Substitutions in a nanobody against a phage ABA sandwich domain

The target, a phage ABA sandwich domain-containing protein from a marine sediment metagenome: MTSEQIARVRSEVEFSIKCEKEDIPIEGNVWAMGGNADDDLAAEALVRSGLESGNPWAWCCVKVTAKWRELEASDYLGACTYESEAEFYAEGGYFQDMQSEALATLLDLIENVQI

The starting nanobody: QVQLQESGGGLVQAGGSLRLSCTASGRGFSLYTMGWFRQAPGKDREFVAAITGNDGRTDNAGSVKGRFTISRDNAKNTVYLQMNSLKPEDTAVYYCAAVRAFGKFDADYYDYWGQGTQVTVSS

Predicted complex (target, then binder):
């Protein structure tokens, strides 16, 4: 792709987010900040409580999709724990890195379908 | 896809120090949780330490807490294990592993593995 083609995609691309069900078990797979075993067990209990109370962001596989015209590519991050979707959008978190990765995959896809 | 390459293993006397490095190929390094695992002869592979991607949360196995420090340099696609106050019991092959995840996992959930680097601690 030329520099102009890439700039066009970057200016037109749209992103969307979905939290999907996480099939990885909670036990042994949740960290507290600065964690140790006791803090990890407490964090697991909070994750289970959030999920049981109907918050799907409490334990999810997050999917970020980059879409350009009829083409799309996604990036995934497993075993996420958030209080809400808004927390995931926060500056300096994983969202921006996932956008960059989804876009990079989309650009690869666009390159592979060009003649 | 990521490929992992460990380095920095070797022979060291008890009480000594080593620093292991693991360099990742490919993009998206900041999205990977990186882990160190080890396997001694005749034993199951065990968790040593892990560090999350862009937020840098760390955890250590109880047997190495206070002696080993995991760190990462996302600009160099590299994770480190600083091993201090080494004991003969630390003798093992050390493996770097990676998973696209927000937190730490048991070894079964890591998708990518290095070939391992031998650490031998003499008494």
């Amino acid at each position: 792709m030329t520099s102009e083609q890439i700039a066009r995609v970057r200016s037109e691309v749209e992103f969307s987010i979905k939290c999907e069900k996480e099939d990885i078990p909670i036990e042994g797979n949740v960290w507290a900040m600065g964690g140790n075993a006791d803090d990890d067990l407490a964090a697991e209990a909070l994750v289970r409580s959030g999920l049981e109370s109907g918050n799907p962001w409490a334990w999810c596989c997050v999917k970020v999709t980059a879409k350009w015209r009829e083409l799309e590519a996604s990036d995934y991050l497993g075993a996420c724990t958030y209080e809400s979707e808004a927390e995931f959008y926060a500056e300096g978190g994983y969202f921006q890195d996932m956008q960059s990765e989804a876009l990079a995959t989309l650009l690869d896809l666009i390159e592979n379908v060009q003649i | 896809q990521v490929q992992l390459q460990e380095s920095g293993g070797g022979l060291v006397q008890a009480g000594g120090s080593l620093r292991l490095s693991c360099t990742a190929s490919g993009r998206g390094f900041s999205l990977y949780t990186m882990g160190w695992f080890r396997q001694a002869p005749g034993k199951d592979r065990e968790f040593v330490a892990a560090i999350t991607g862009n937020d840098g949360r760390t955890d250590n196995a109880g047997s190495v807490k206070g002696r080993f420090t995991i760190s990462r340099d996302n600009a160099k696609n590299t994770v480190y294990l600083q091993m201090n106050s080494l004991k003969p019991e630390d003798t093992a092959v050390y493996y770097c592993a990676a998973v696209r995840a927000f937190g730490k996992f048991d070894a079964d959930y890591y998708d990518y593995w290095g070939q391992g680097t031998q650490v031998t601690v003499s008494s």

The site has an acidic helical face (target Y94, D97, E101 and D108), met by the nanobody's CDR1 and part of CDR2. Beside it, a target strand and loop running from D75 to Y82 meet CDR3, while a loop bearing target W31 lies against CDR2 and CDR3. Residues are numbered sequentially along each chain, not by an antibody scheme.

Every structure here is predicted, and every verdict on binding is computed from those structures rather than measured. Each step is compared with the parent, the best design up to that point. Substitutions are always in the binder.

D59G, in CDR2, is expected to reduce affinity. The aspartate rests against target W31, though it also lies near the like charge of target D40. Glycine removes that charge but only grazes W31, and binder F102 loses its contact with target Y82. The lost packing may outweigh any relief from repulsion, and D59 stays.

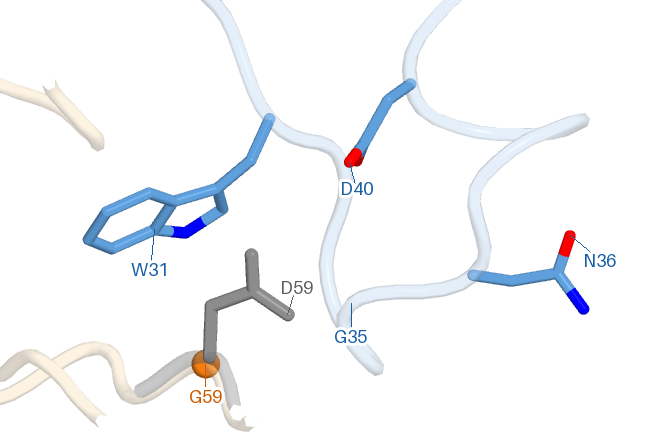
D59G near target W31 and D40, with the old side chain in gray, the new one in orange and target residues in blue. In every panel, a dashed line is a polar contact in that particular model; a bond that most other predictions lack is treated as absent in the text.

R100Y, in CDR3, is computed to be strongly unfavorable. The arginine forms a salt bridge with target D75 and hydrogen bonds to the backbone of target Y76 and G78. The variant has no reliable predicted pose, so its contacts cannot be read, but losing the charge that pairs with D75 is a plausible cause.

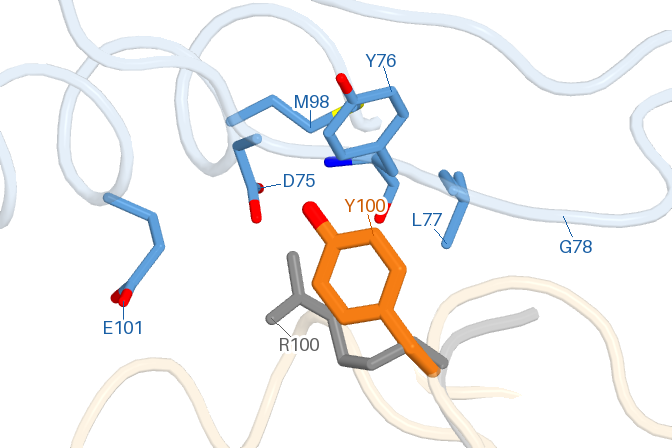
R100Y laid onto the parent's pose, near target D75, Y76, L77 and G78.

At the same position, R100K is expected to enhance affinity. Lysine keeps the D75 salt bridge and the backbone bond to G78, and lies against target D75 and Y76 in place of the hydrogen bond to Y76. Binder A101 also settles onto G78, and binder N54 gains a backbone bond to target Y94. A slimmer cation may let the loops seat better. This design becomes the parent.

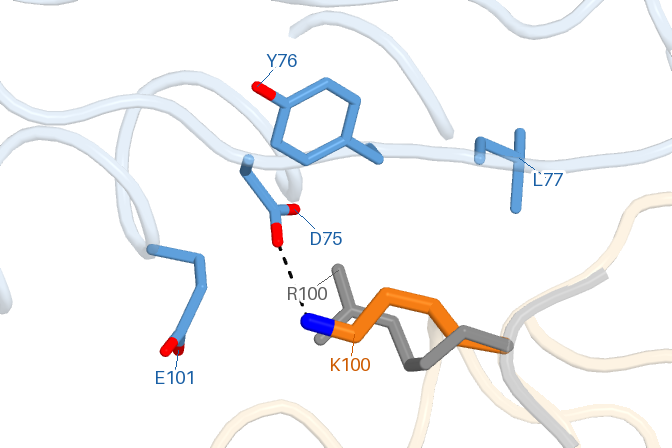
R100K beside target D75, Y76 and L77.

F105T, also in CDR3, is computed to be favorable. In this parent the phenylalanine only brushes target G28 and N29, and threonine is similarly loose against target I24, N29 and A79. No new bond explains the gain, though a small polar group may suit a position where a large ring finds little to cover. T105 is carried forward with K100.

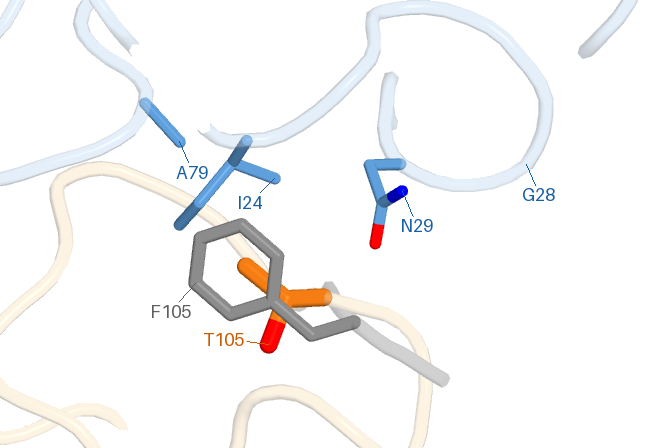
F105T near target I24, G28, N29 and A79.

Together, T58D and D59T in CDR2 are expected to reduce affinity. Position 58 trades a glancing contact with target W31 for one with target G34. Threonine at 59 still meets W31 but lacks the hydrogen bond that aspartate makes to the target G35 backbone in this parent. In CDR3, T105 gains contact with W31, while K104 loses it and Y109 leaves target P25. The blame cannot be divided, and neither substitution is kept.

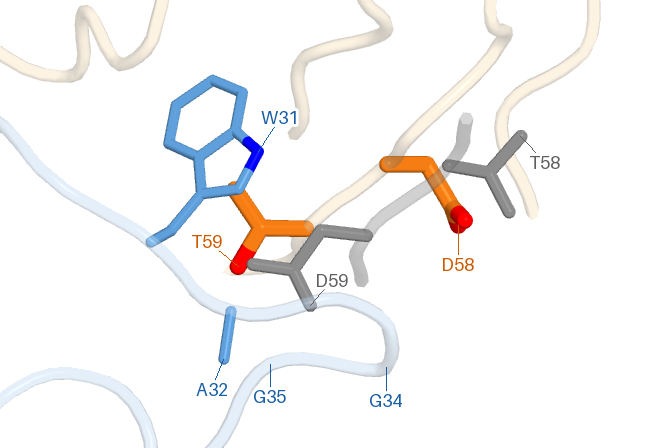
T58D and D59T beside target W31, G34 and G35.

N54H, in CDR2, leaves predicted affinity about the same. Histidine gives up the asparagine's hydrogen bonds to the backbone of target G92 and G93, yet still lies against target G93 and Y94 and bonds to Y94 and D97. Those shared contacts may be the ones that matter. The parent keeps N54.

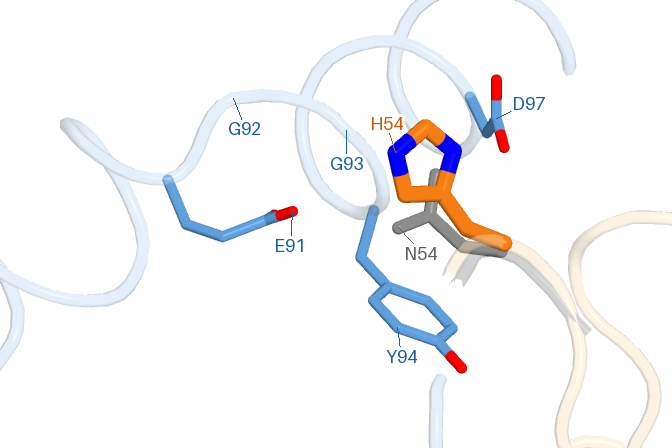
N54H among target G92, G93, Y94 and D97.

In CDR1, R27G is computed to be unfavorable. Arginine reaches along the target helix, lying over E101 and A104, forming salt bridges with E101 and D108 and hydrogen bonding to T105. Glycine makes no lasting contact. A long cation appears well matched to this acidic surface, and it is retained.

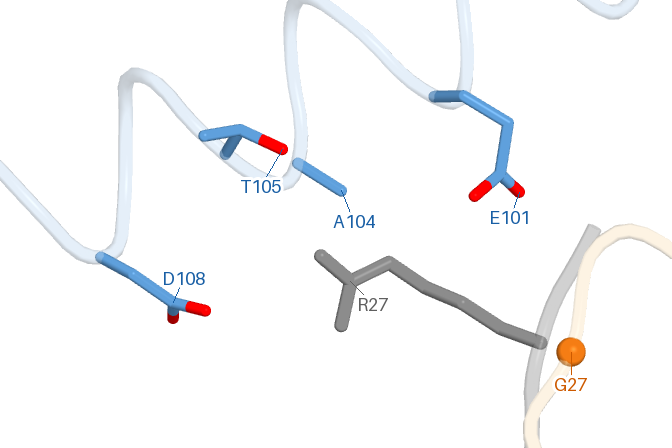
R27G facing target E101, A104, T105 and D108.

S30D, a little further along CDR1, is expected to reduce affinity sharply. The serine hydrogen bonds to target D97, whereas aspartate places a negative charge beside that carboxylate. Replacing a bond with repulsion probably explains the cost. Binder N54 also slips off target G93, and binder K104 moves from target W31 to I24. Serine stays.

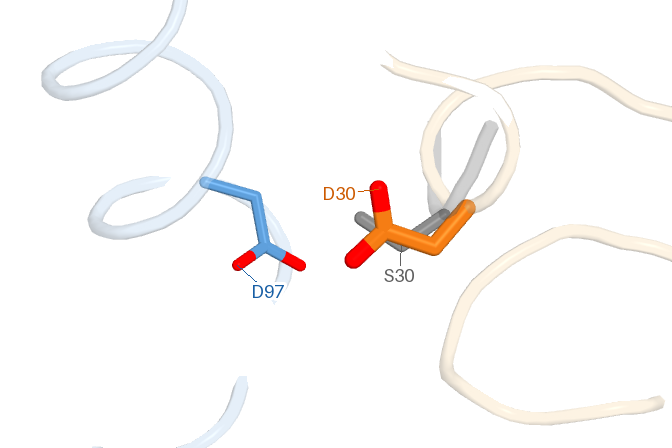
S30D next to target D97.

The pairing of G28F in CDR1 with F102Y in CDR3 is computed to be unfavorable. Where glycine only skims target E101, phenylalanine covers target S100, E101 and A104, but binder R27 no longer lies against E101. At 102, tyrosine keeps target G78, C80 and Y94 and gains W31, while losing L77, T81 and Y82. New contacts thus come at the expense of old ones. Either substitution could be responsible, and the pair is dropped.

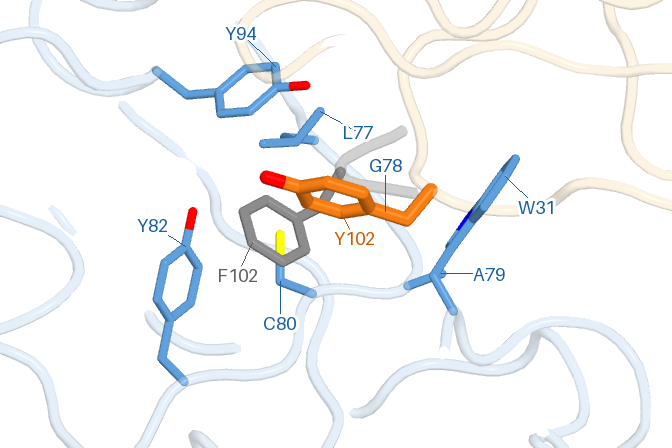
F102Y among target W31, L77, C80, Y82 and Y94.

D55K, in CDR2, is expected to reduce affinity. Aspartate sits against target Y94, while lysine leaves that ring and only just reaches target E91. Binder L31 picks up contact with Y94, but binder N54 loses its hydrogen bond to target D97. Even on an acidic target, added positive charge seems to need a well-placed partner. D55 remains.

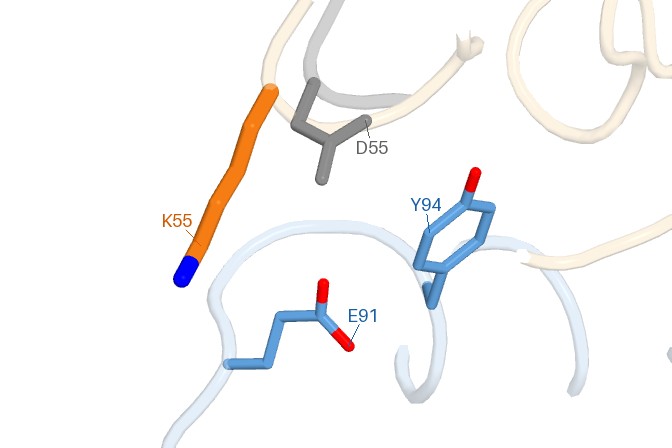
D55K near target E91 and Y94.

With A101S in CDR3, computed affinity is essentially unchanged. Alanine lightly touches target L77, G78, A79 and Y94, and serine rests on G78. Binder F102 gains contact with target W31 and binder K104 bonds to the target V30 backbone, without net benefit. Either small residue appears to fit, and the parent keeps alanine.

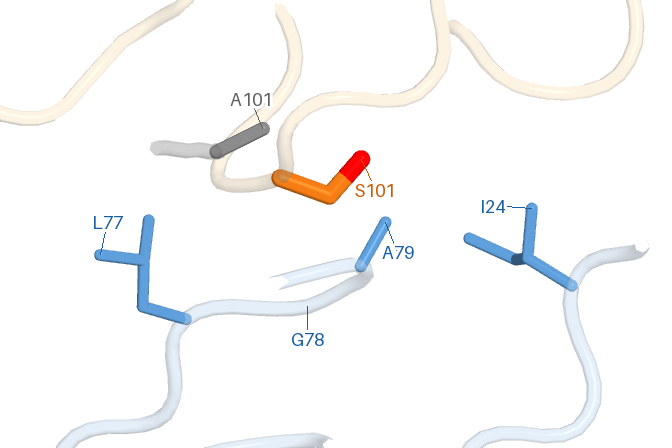
A101S beside target L77, G78 and A79.

Combining T58W in CDR2 with A101Q in CDR3 is computed to be unfavorable. Tryptophan replaces a faint touch on target W31 with packing on target G34 and a backbone bond to G35. Glutamine lies against target G78 more firmly than alanine does, while binder N54 loses contact with target G93. These contacts do not readily explain the decline or show which substitution causes it. Both are discarded.

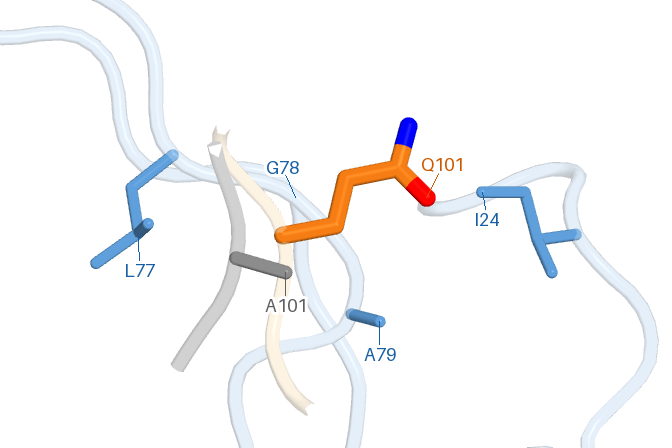
A101Q beside target L77, G78 and A79.

A large loss of affinity is expected from G53K in CDR2. Glycine's backbone hydrogen bonds to target Y94. Lysine instead presses on target L77 and Y94, and surrounding contacts give way: binder S30, L31 and N54 lose target D97, M98 and G93, respectively. The long side chain probably wedges the loops away from the helix, so glycine is retained.

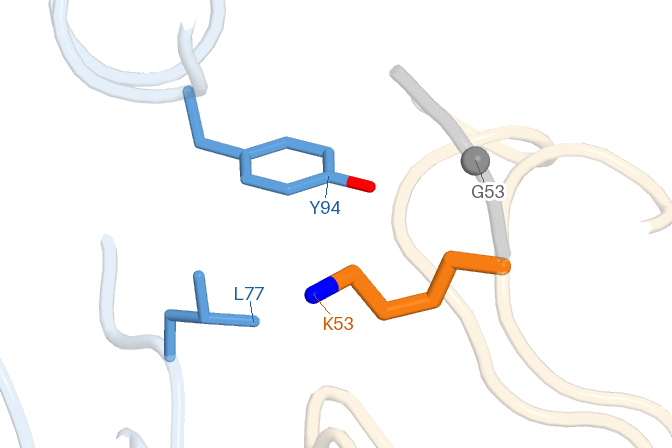
G53K against target L77 and Y94.

F102Y together with G103Q, both in CDR3, is expected to enhance affinity. Tyrosine preserves the phenylalanine's packing on target L77, C80, Y82 and Y94 and its backbone bond to G78, giving up T81. Where glycine scarcely reaches the target, glutamine hydrogen bonds to T81 and to the backbone of W31 and A79, bridging target loops. That network is an attractive explanation, especially as F102Y also appears in the unfavorable pair with G28F, but neither substitution is tested alone. Both enter the parent.

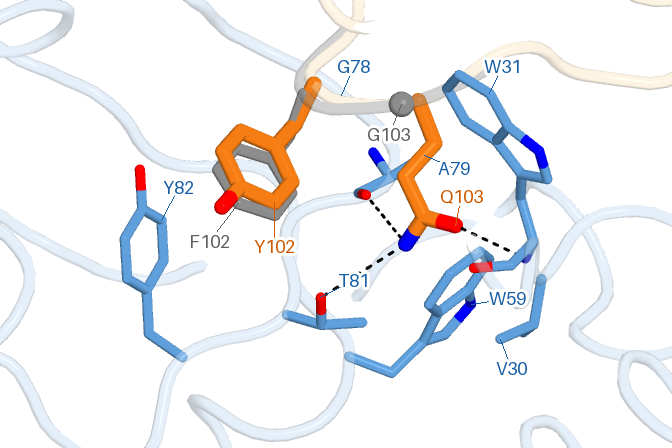
F102Y and G103Q among target W31, G78, A79, T81 and Y82.

D59S, in CDR2, is computed to be unfavorable. Serine lies against target W31 just as aspartate does, and binder A50 and Q103 gain contact with that ring. The contacts leave this result unexplained, and they suggest that lost W31 packing is not the whole story at position 59. Aspartate stays.

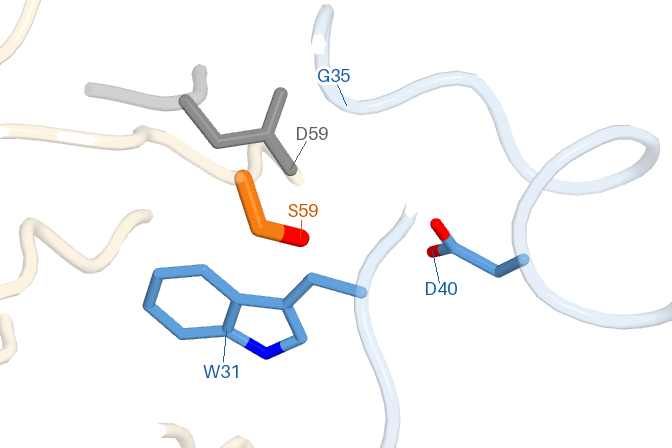
D59S near target W31, G35 and D40.

D106Q, in CDR3, is computed to be roughly neutral. Both residues bond through their backbone to target N29. Glutamine adds a side-chain bond to N29 and packing on target G28 and N29, but these may do little at the edge of the interface, where water competes. The parent is unchanged.

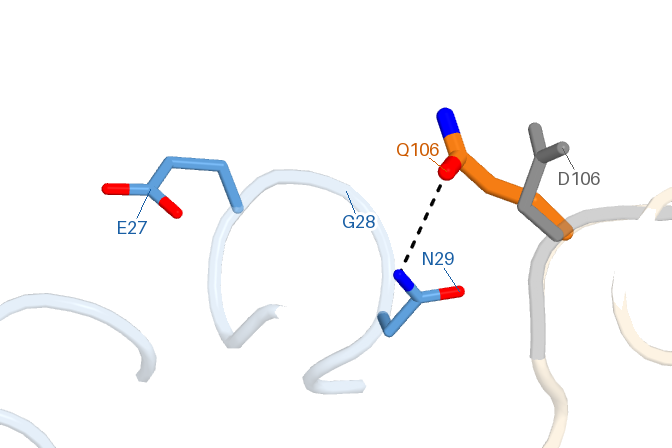
D106Q beside target G28 and N29.

The best design carries R100K, F102Y, G103Q and F105T, all in CDR3. Its interface is predicted with confidence, and it is expected to have much higher affinity than the starting nanobody.

Its sequence: QVQLQESGGGLVQAGGSLRLSCTASGRGFSLYTMGWFRQAPGKDREFVAAITGNDGRTDNAGSVKGRFTISRDNAKNTVYLQMNSLKPEDTAVYYCAAVKAYQKTDADYYDYWGQGTQVTVSS

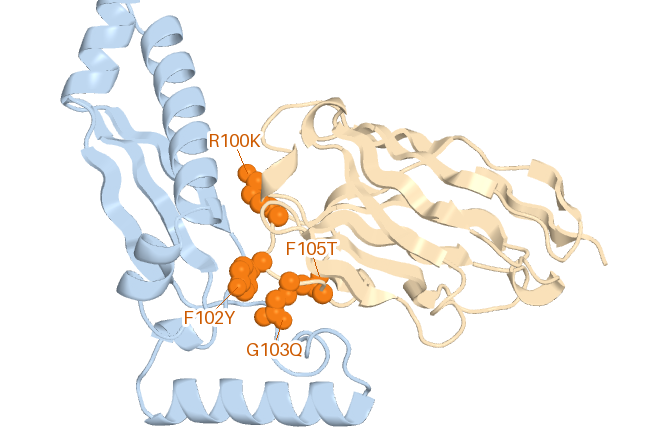
The final complex, with the target in pale blue, the binder in pale orange and side chains that differ from the start as orange spheres.

The predictions favor a binder that places positive charge directly against the target's acids: arginine at 27 for target E101 and D108, and a cation at 100 for target D75, with lysine ahead of arginine. Target D97 is best met by neutral hydrogen-bonding groups, serine at 30 and asparagine or histidine at 54. Around target Y94, the models prefer glycine at 53 and aspartate at 55.

In CDR3, they favor a small residue at 101, an aromatic at 102 against target L77, C80, Y82 and Y94, and backbone bonds from 100 and 102 to target G78. Tyrosine at 102 does well alongside glutamine at 103, and threonine is preferred to phenylalanine at 105. Target W31 is covered by binder T52, R57, D59 and K104, with aspartate ahead of every replacement tried at 59.

The changes most strongly disfavored are an acid at 30, a long side chain at 53 and tyrosine in place of the cation at 100. Extra contacts, as seen at 28, 58 and 106, do not by themselves signal higher predicted affinity.